Designing a minibinder for an SIS domain-containing protein

The target is an SIS domain-containing protein from an Alphaproteobacteria bacterium, or possibly one domain of it: MLREVADRSILGIEDLKRNVDAGALHQAIQMLDQARSIHVVGYRPASWVAAYLFYGLTQLGCRCFRIDLPADAAQRHIALLETEDLLVAVCLSDDDDSAVRVASAARKRRIPVLAFAHSADHPLAVASDLFISFPEYPERRLQPWAPHITFAQALLAALEARRAERS

The starting design is an 83-residue minibinder: GLSQSKIDRLSIAFGALADSFASMYAEAEEDGDASDEFEDLYEDFEDHFEAFEDAYENGTVTDDQVENLIEAATALKEYLMNN

The two are predicted to dock like this:
């Protein structure tokens, strides 16, 4: 079982490497670096990827907050944001309407939205200023998450390098 | 294929998008900033959204309708980002 899971994780990481949009990735790093404060939202199963991003951004010294409230309550959090702030929305399910509702609320107030979802066909991509595609594994009850964490770690490492160049 | 659960959630998500676009369009009209291009894109989105809502009520939503609605919504979003 371990060998089979490892092989699938390696294939997912190789797919990520092949399909990454370098231009979009550079723009995402710019949005993160320029934000006054970064607010991260993700609902199950995306919640732990959102938590990892929050942890990593905090370790880099970013002013970062995690929205850990249902979509209806999260609107009060969004109401405190301004155009210099950034919403980061992570959605790893086709039926995550909660992330779309929070992102749409941010868009109404002209808060920049960076989104991570499976494809451009997801409504979250419409509710975002920049969208980055995550791998999808729809046939598995327990999704292999190594590619998603690898991507998140690459994003954090690139942000760290960009900020070090400015010092 | 689209399951009924996915269609139900898409209806909620598209409703949130539609509310956001309607709010932005109404603000632009009030401020005198609603260009002919904005109006055309907004009406195209609204036409696709109404067709989706009708299909949703009748239990006849298709993959093509969802794709067309996303395409119309994306065109409107891209206009708003560049203007």
């Amino acid at each position: 079982m371990l060998r089979e899971v490892a092989d699938r994780s390696i294939l997912g990481i190789e797919d990520l490497k092949r399909n990454v949009d370098a231009g979009a990735l550079h723009q995402a790093i710019q949005m993160l670096d320029q934000a006054r404060s970064i607010h991260v939202v993700g609902y199950r199963p995306a919640s732990w990827v959102a938590a990892y991003l929050f942890y990593g951004l905090t370790q880099l010294g970013c002013r970062c907050f995690r929205i850990d409230l249902p979509a209806d309550a999260a609107q009060r959090h969004i109401a405190l944001l301004e155009t210099e702030d950034l919403l980061v929305a992570v959605c790893l399910s086709d039926d995550d309407d909660s992330a779309v509702r929070v992102a749409s609320a941010a868009r109404k107030r002209r808060i920049p939205v960076l989104a991570f979802a499976h494809s451009a066909d997801h409504p979250l991509a419409v509710a975002s200023d920049l969208f980055i595609s995550f791998p999808e594994y729809p046939e598995r009850r327990l999704q292999p998450w190594a590619p998603h964490i690898t991507f998140a770690q690459a994003l954090l490492a690139a942000l760290e390098a960009r900020r070090a160049e400015r010092s | 294929g689209l399951s009924q659960s996915k269609i139900d959630r898409l209806s909620i998500a598209f409703g949130a998008l539609a509310d956001s676009f309607a709010s932005m369009y109404a603000e632009a009209e009030e401020d005198g900033d609603a260009s002919d291009e904005f109006e055309d894109l907004y009406e195209d989105f609204e036409d696709h959204f109404e067709a989706f809502e009708d299909a949703y009520e009748n239990g006849t939503v298709t993959d093509d309708q969802v794709e067309n609605l996303i395409e119309a919504a994306t065109a409107l979003k891209e206009y708003l980002m560049n203007n």

The site on the target is largely helical, with a nonpolar patch (V100, P123, V126, A127) bordered by charged residues such as D97, R101, K108 and D121. The starting binder meets it with helices 1 and 3. All structures and effects on binding described here come from computation, and none is measured. Each design adds substitutions to the working design, meaning the best one so far.

1. What do R9D and K77H do together? Prediction: The design ranks far worse and is set aside. In the starting binder, R9 on helix 1 forms a salt bridge with target D97, while K77 on helix 3 hydrogen-bonds to the backbone of target A125 and S128. Aspartate could be repelled by D97, and histidine lacks lysine's reach, but the variant has no reliable pose and neither substitution can be blamed alone.

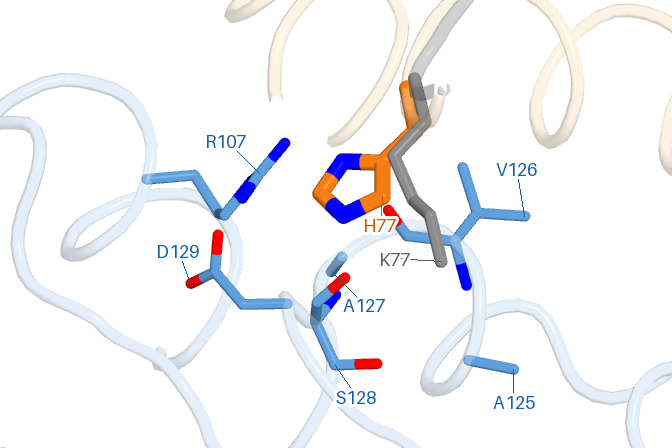
K77H is overlaid on the earlier pose near target A125, V126 and S128, with the old side chain gray, the new one orange and target residues blue. Dashes in these pictures mark polar contacts in a single prediction; the description keeps to bonds found in a majority of the models.

2. How about I12K with K77L? Prediction: This is a much poorer predicted binder, and it is not kept. Binder I12 lies against target D97 and R101, so lysine would bring its charge near an arginine as well as an aspartate. Leucine at 77 has no side-chain donor for the target backbone. Either could matter, since the new complex cannot be modelled with confidence.

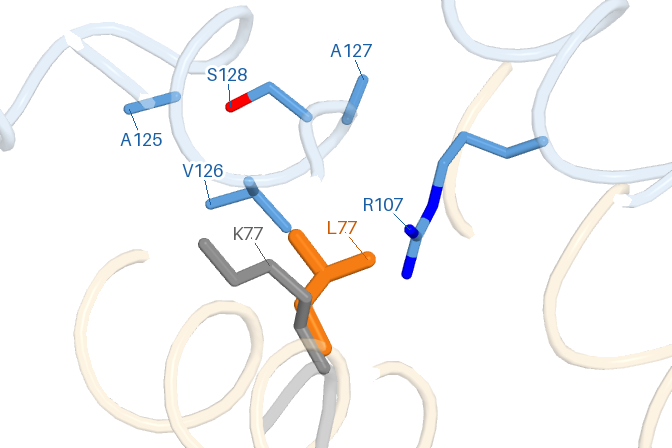
K77L is overlaid on the earlier pose beside target A125, V126 and S128.

3. What happens with A73W? Prediction: It is expected to hurt badly, so alanine stays. A73 on binder helix 3 sits against target V126. Tryptophan probably needs more room than this spot offers, though the variant's placement is too uncertain to show it.

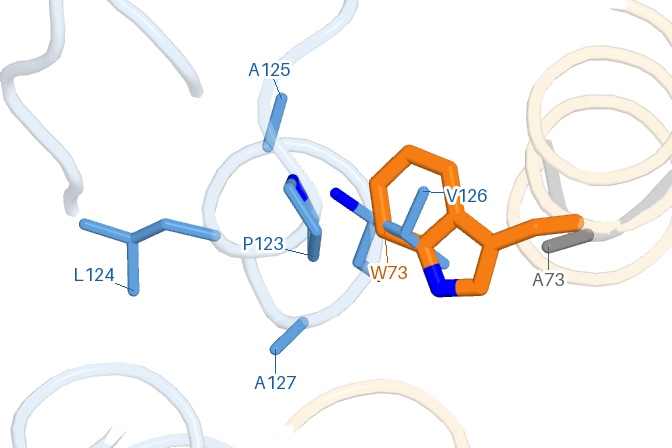
A73W is superimposed on the earlier pose near target P123 and V126.

4. How does L10A with L17M fare? Prediction: The modelled interaction gets weaker, and the pair is dropped. Both helix 1 leucines cover the target's nonpolar patch, L10 at P123 and L17 at V100, P123, V126 and A127. The variant adopts a different pose, with M17 against target D68 and L69, and A10 just grazing L69. The leucines may therefore help hold the starting binder on its patch.

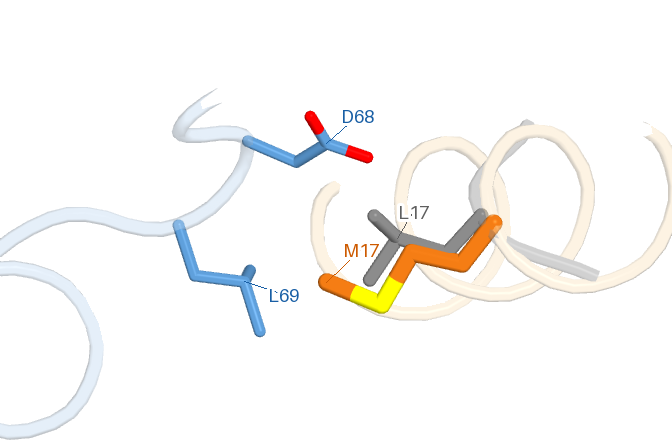
L17M appears beside target D68 and L69, with the old binder overlaid on the new pose.

5. What does R9S do? Prediction: The modelled interaction gets much stronger, and this becomes the working design. Binder R9 contacts target D95 and pairs with D97, whereas serine rests on target P123 in a shifted pose. Binder K6 switches its salt bridge from target D94 to D121, and binder A13 trades target V100 for V126. A small, neutral side chain plausibly lets helix 1 settle into a position worth more than the lost arginine salt bridge.

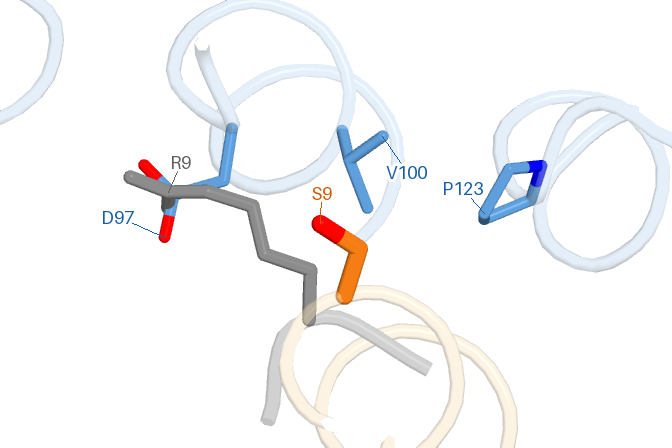
R9S appears with target D97, V100 and P123, with the old binder overlaid on the new pose.

6. What follows from G15E and M81F? Prediction: The pair is predicted to be helpful, and both are carried forward. In the shifted pose, binder M81 on helix 3 has no lasting partner, but phenylalanine reaches target Q27 and M31. Position 15 on helix 1 makes no consistent contact before or after. The ring's new packing is the likelier explanation, although the two substitutions are not tested separately.

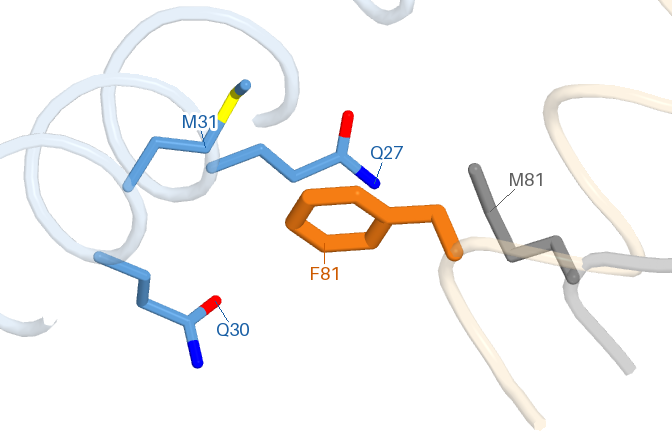
M81F is shown with target Q27, Q30 and M31.

7. How does A13Q with D19E compare? Prediction: It ranks far worse, leaving the working design unchanged. Binder A13 nestles among target P123, V126 and A127, while binder D19 only brushes target K108. Forcing a larger, polar glutamine into that nonpolar spot is the more obvious suspect, but there is no dependable pose to check it against.

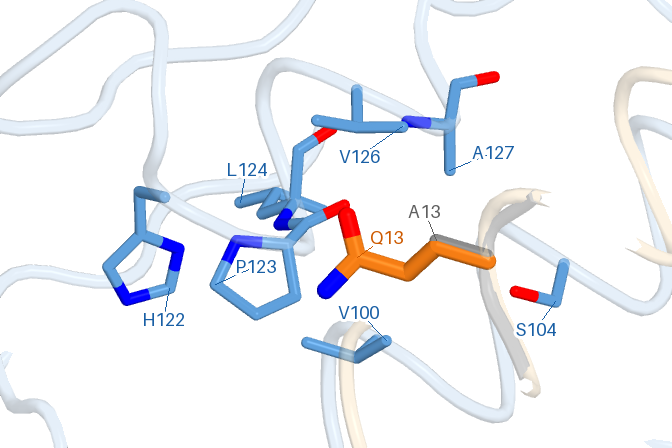
A13Q is overlaid on the earlier pose among target P123, V126 and A127.

8. What is the effect of K77Y? Prediction: It is predicted to be very harmful, so lysine stays. Binder K77 now hydrogen-bonds to the backbone of target A125, V126 and S128, where a helix ends. Its flexible chain and charged tip suit the carbonyl oxygens exposed at such an end. Tyrosine presumably cannot reproduce this arrangement, and no convincing pose emerges.

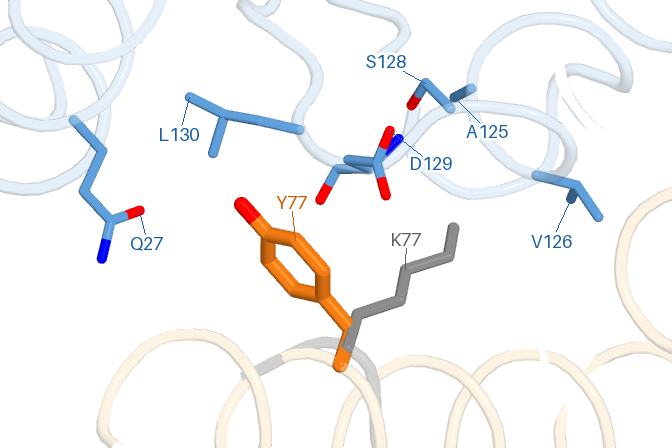
K77Y is superimposed on the earlier pose near target A125, V126 and S128.

9. What about L17Q? Prediction: It is predicted to be harmless, but ranks about the same and is not adopted. Binder L17 now leans on target R107. Glutamine instead hydrogen-bonds to R107 and to the backbone of target V126 and S128. These bonds may only just repay the cost of taking an amide out of water.

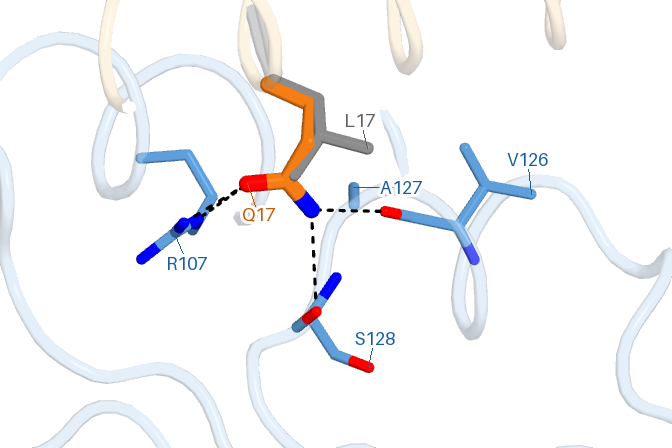
L17Q is shown with target R107, V126 and S128.

10. And L17F? Prediction: The design ranks worse and is dropped. Phenylalanine lies against target R107 as leucine does. Binder I12 regains contact with target R101, but binder K77 loses its hydrogen bond to the backbone of target V126, suggesting that the bulkier ring disturbs the fit nearby.

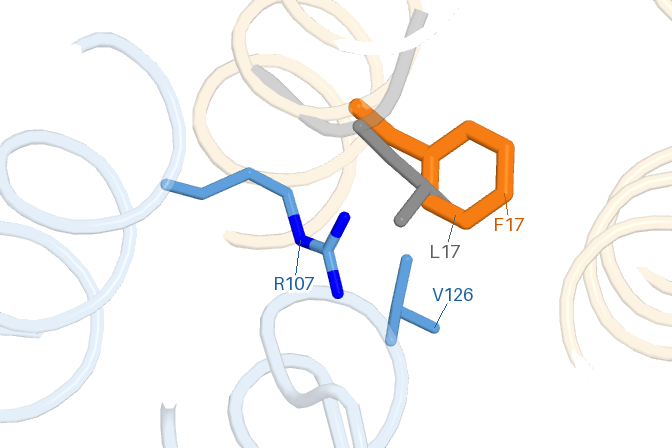
L17F is shown beside target R107 and V126.

11. What do L17Q and S20A do together? Prediction: They are expected to help, and both enter the working design. Binder Q17 again bonds to target R107 and the backbone of V126 and S128, and now also touches target A127. One helical turn away, alanine gives up serine's hydrogen bond to R107 but still lies against it. Since L17Q alone changes little, S20A matters in this pairing, perhaps by leaving R107 freer to meet the glutamine. Its effect without Q17 is unknown.

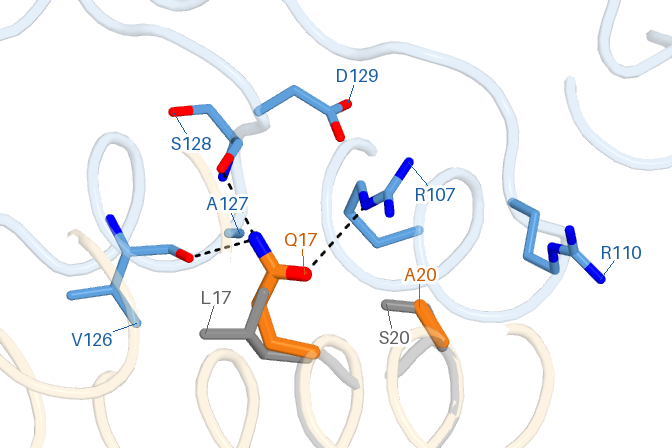
L17Q and S20A are shown with target R107, V126, A127 and S128.

12. How does L69A fare? Prediction: The modelled interaction is essentially unchanged, and leucine is retained. Neither side chain at this helix 3 position keeps in contact with the target, which fits the result. Binder K77 adds some packing against target S128, to no evident benefit.

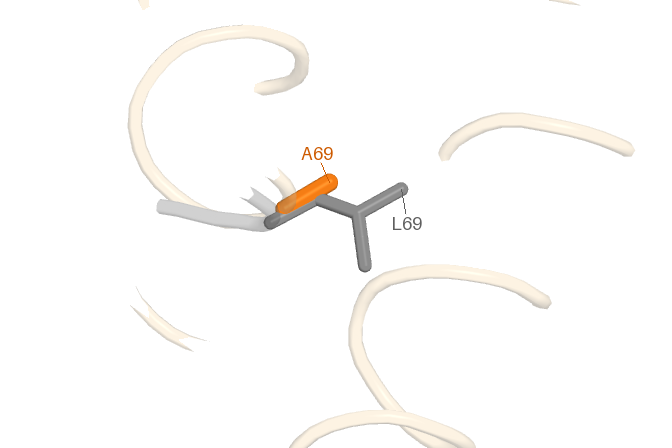
L69A is shown with no target residue close enough to draw.

13. What happens with K77H and F81H? Prediction: This is a far poorer predicted binder, and neither substitution is kept. Binder H77 still touches target D129 but loses lysine's bonds to the backbone of target A125, V126 and S128. Binder H81 loses phenylalanine's packing on target Q27, Q30 and M31. Helix 1 contacts also rearrange, with A13 leaving target P123 and A127. Both helix 3 losses probably contribute, in unknown shares.

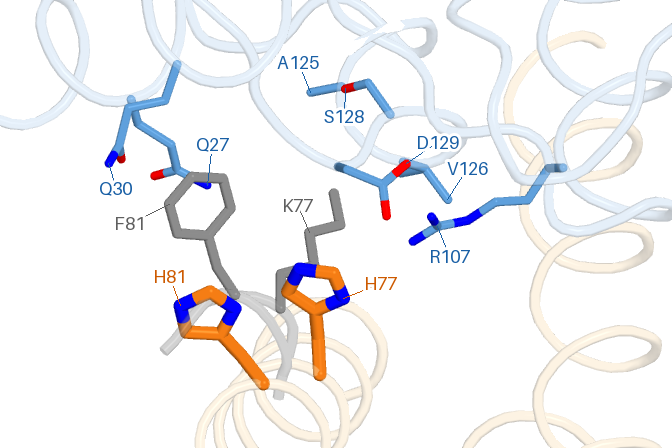
K77H and F81H are shown with target Q27, Q30, A125, V126, S128 and D129.

14. How about L2Y with F21R? Prediction: The design ranks about level and is not carried forward. Tyrosine, in the binder's opening loop, adds packing and a hydrogen bond to target D121 where leucine has no regular partner. Position 21 on helix 1 has none either way. Binder I70 loses its packing on target V126, and K77 its bond to that residue, which may offset the gains.

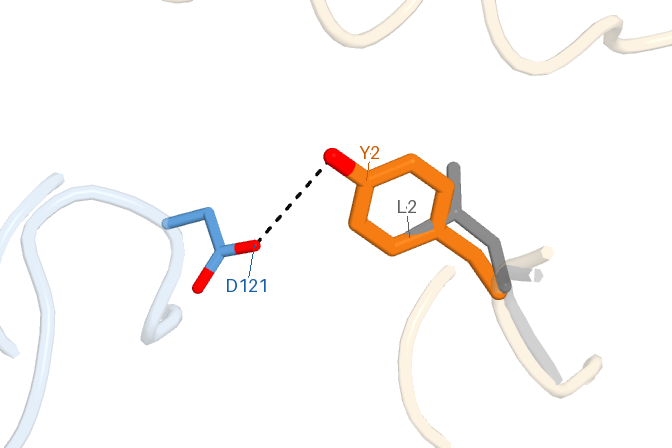
L2Y is shown beside target D121.

15. What follows from F14M and E27N? Prediction: The pair is expected to hurt and is set aside. On binder helix 1, methionine preserves phenylalanine's contact with target V126. E27, however, forms a salt bridge with target R110, which the shorter, neutral asparagine scarcely reaches. Losing that charge pair is a plausible cause, though losing the aromatic ring could also count.

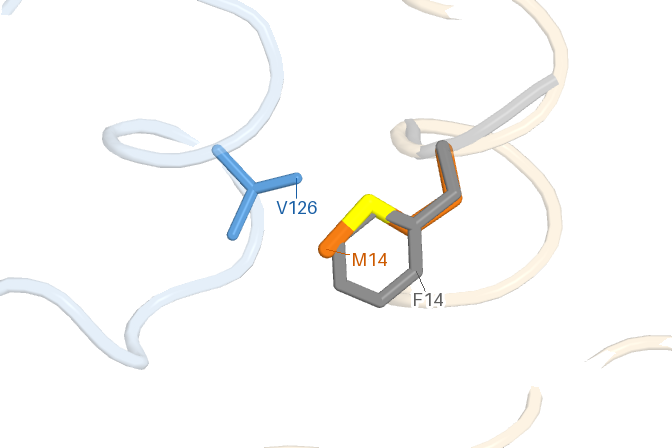
F14M is shown beside target V126.

16. What does K6E do? Prediction: The modelled interaction gets much weaker, so lysine stays. Binder K6 on helix 1 lies against target D121 and forms a salt bridge with it. Glutamate would put like charges together, a likely reason why the variant finds no trustworthy pose.

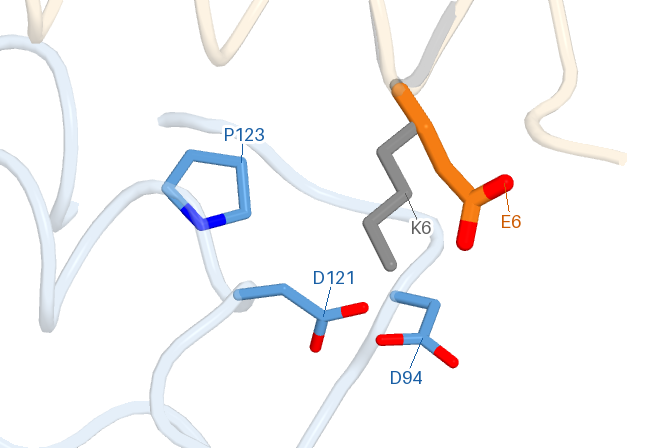
K6E is overlaid on the earlier pose near target D94, D121 and P123.

17. What about L2Y alone? Prediction: It is predicted to be neutral, and the working design stands. Tyrosine again gives this loop position a hydrogen bond and packing with target D121, while binder K6 loses its packing there. The ring may simply be trading one contact for another.

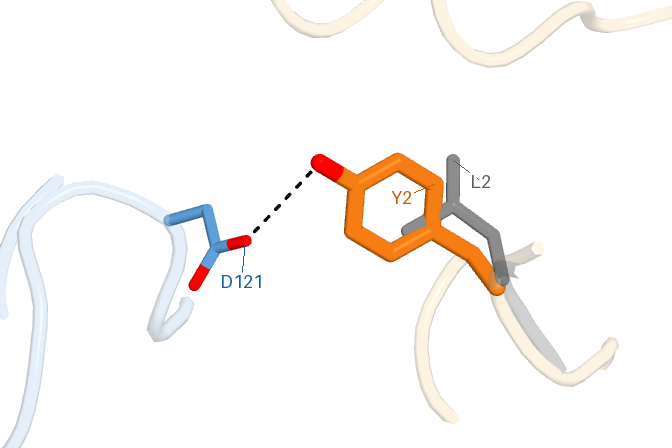
L2Y is shown with target D121.

The best design overall is design 11, which carries R9S, G15E, L17Q, S20A and M81F. It ranks far better than the start, and its interface is predicted with confidence.

Its sequence is: GLSQSKIDSLSIAFEAQADAFASMYAEAEEDGDASDEFEDLYEDFEDHFEAFEDAYENGTVTDDQVENLIEAATALKEYLFNN

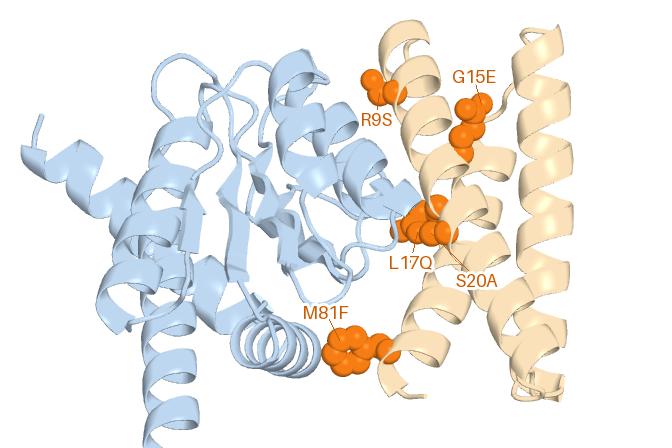
The final complex is shown with the target pale blue, the binder pale orange and the side chains that differ from the start as orange spheres.

What does this target want from a binder? The predictions favor small side chains where helix 1 crosses the target's nonpolar patch: serine at binder position 9 against target P123, and alanine at 13 against P123, V126 and A127. Binder L10, F14 and I70 supply nonpolar packing around them. Near target R107, the favored combination is a hydrogen-bonding glutamine at binder position 17 with alanine at 20.

At the edges, the predictions favor complementary charges, with binder K6 facing target D121 and, less certainly, binder E27 facing target R110. On helix 3 they favor lysine at 77 to bond with the target backbone at A125, V126 and S128, and every design that replaces it ranks far worse. Phenylalanine at 81 appears to suit target Q27, Q30 and M31, though that evidence comes only from paired substitutions.

The predictions argue against a negative charge at binder position 6, a return to arginine at 9, aromatic bulk at 17, 73 or 77, and probably a larger polar residue at 13. An added hydrogen bond, as with L2Y or L17Q alone, is not by itself enough to improve predicted binding.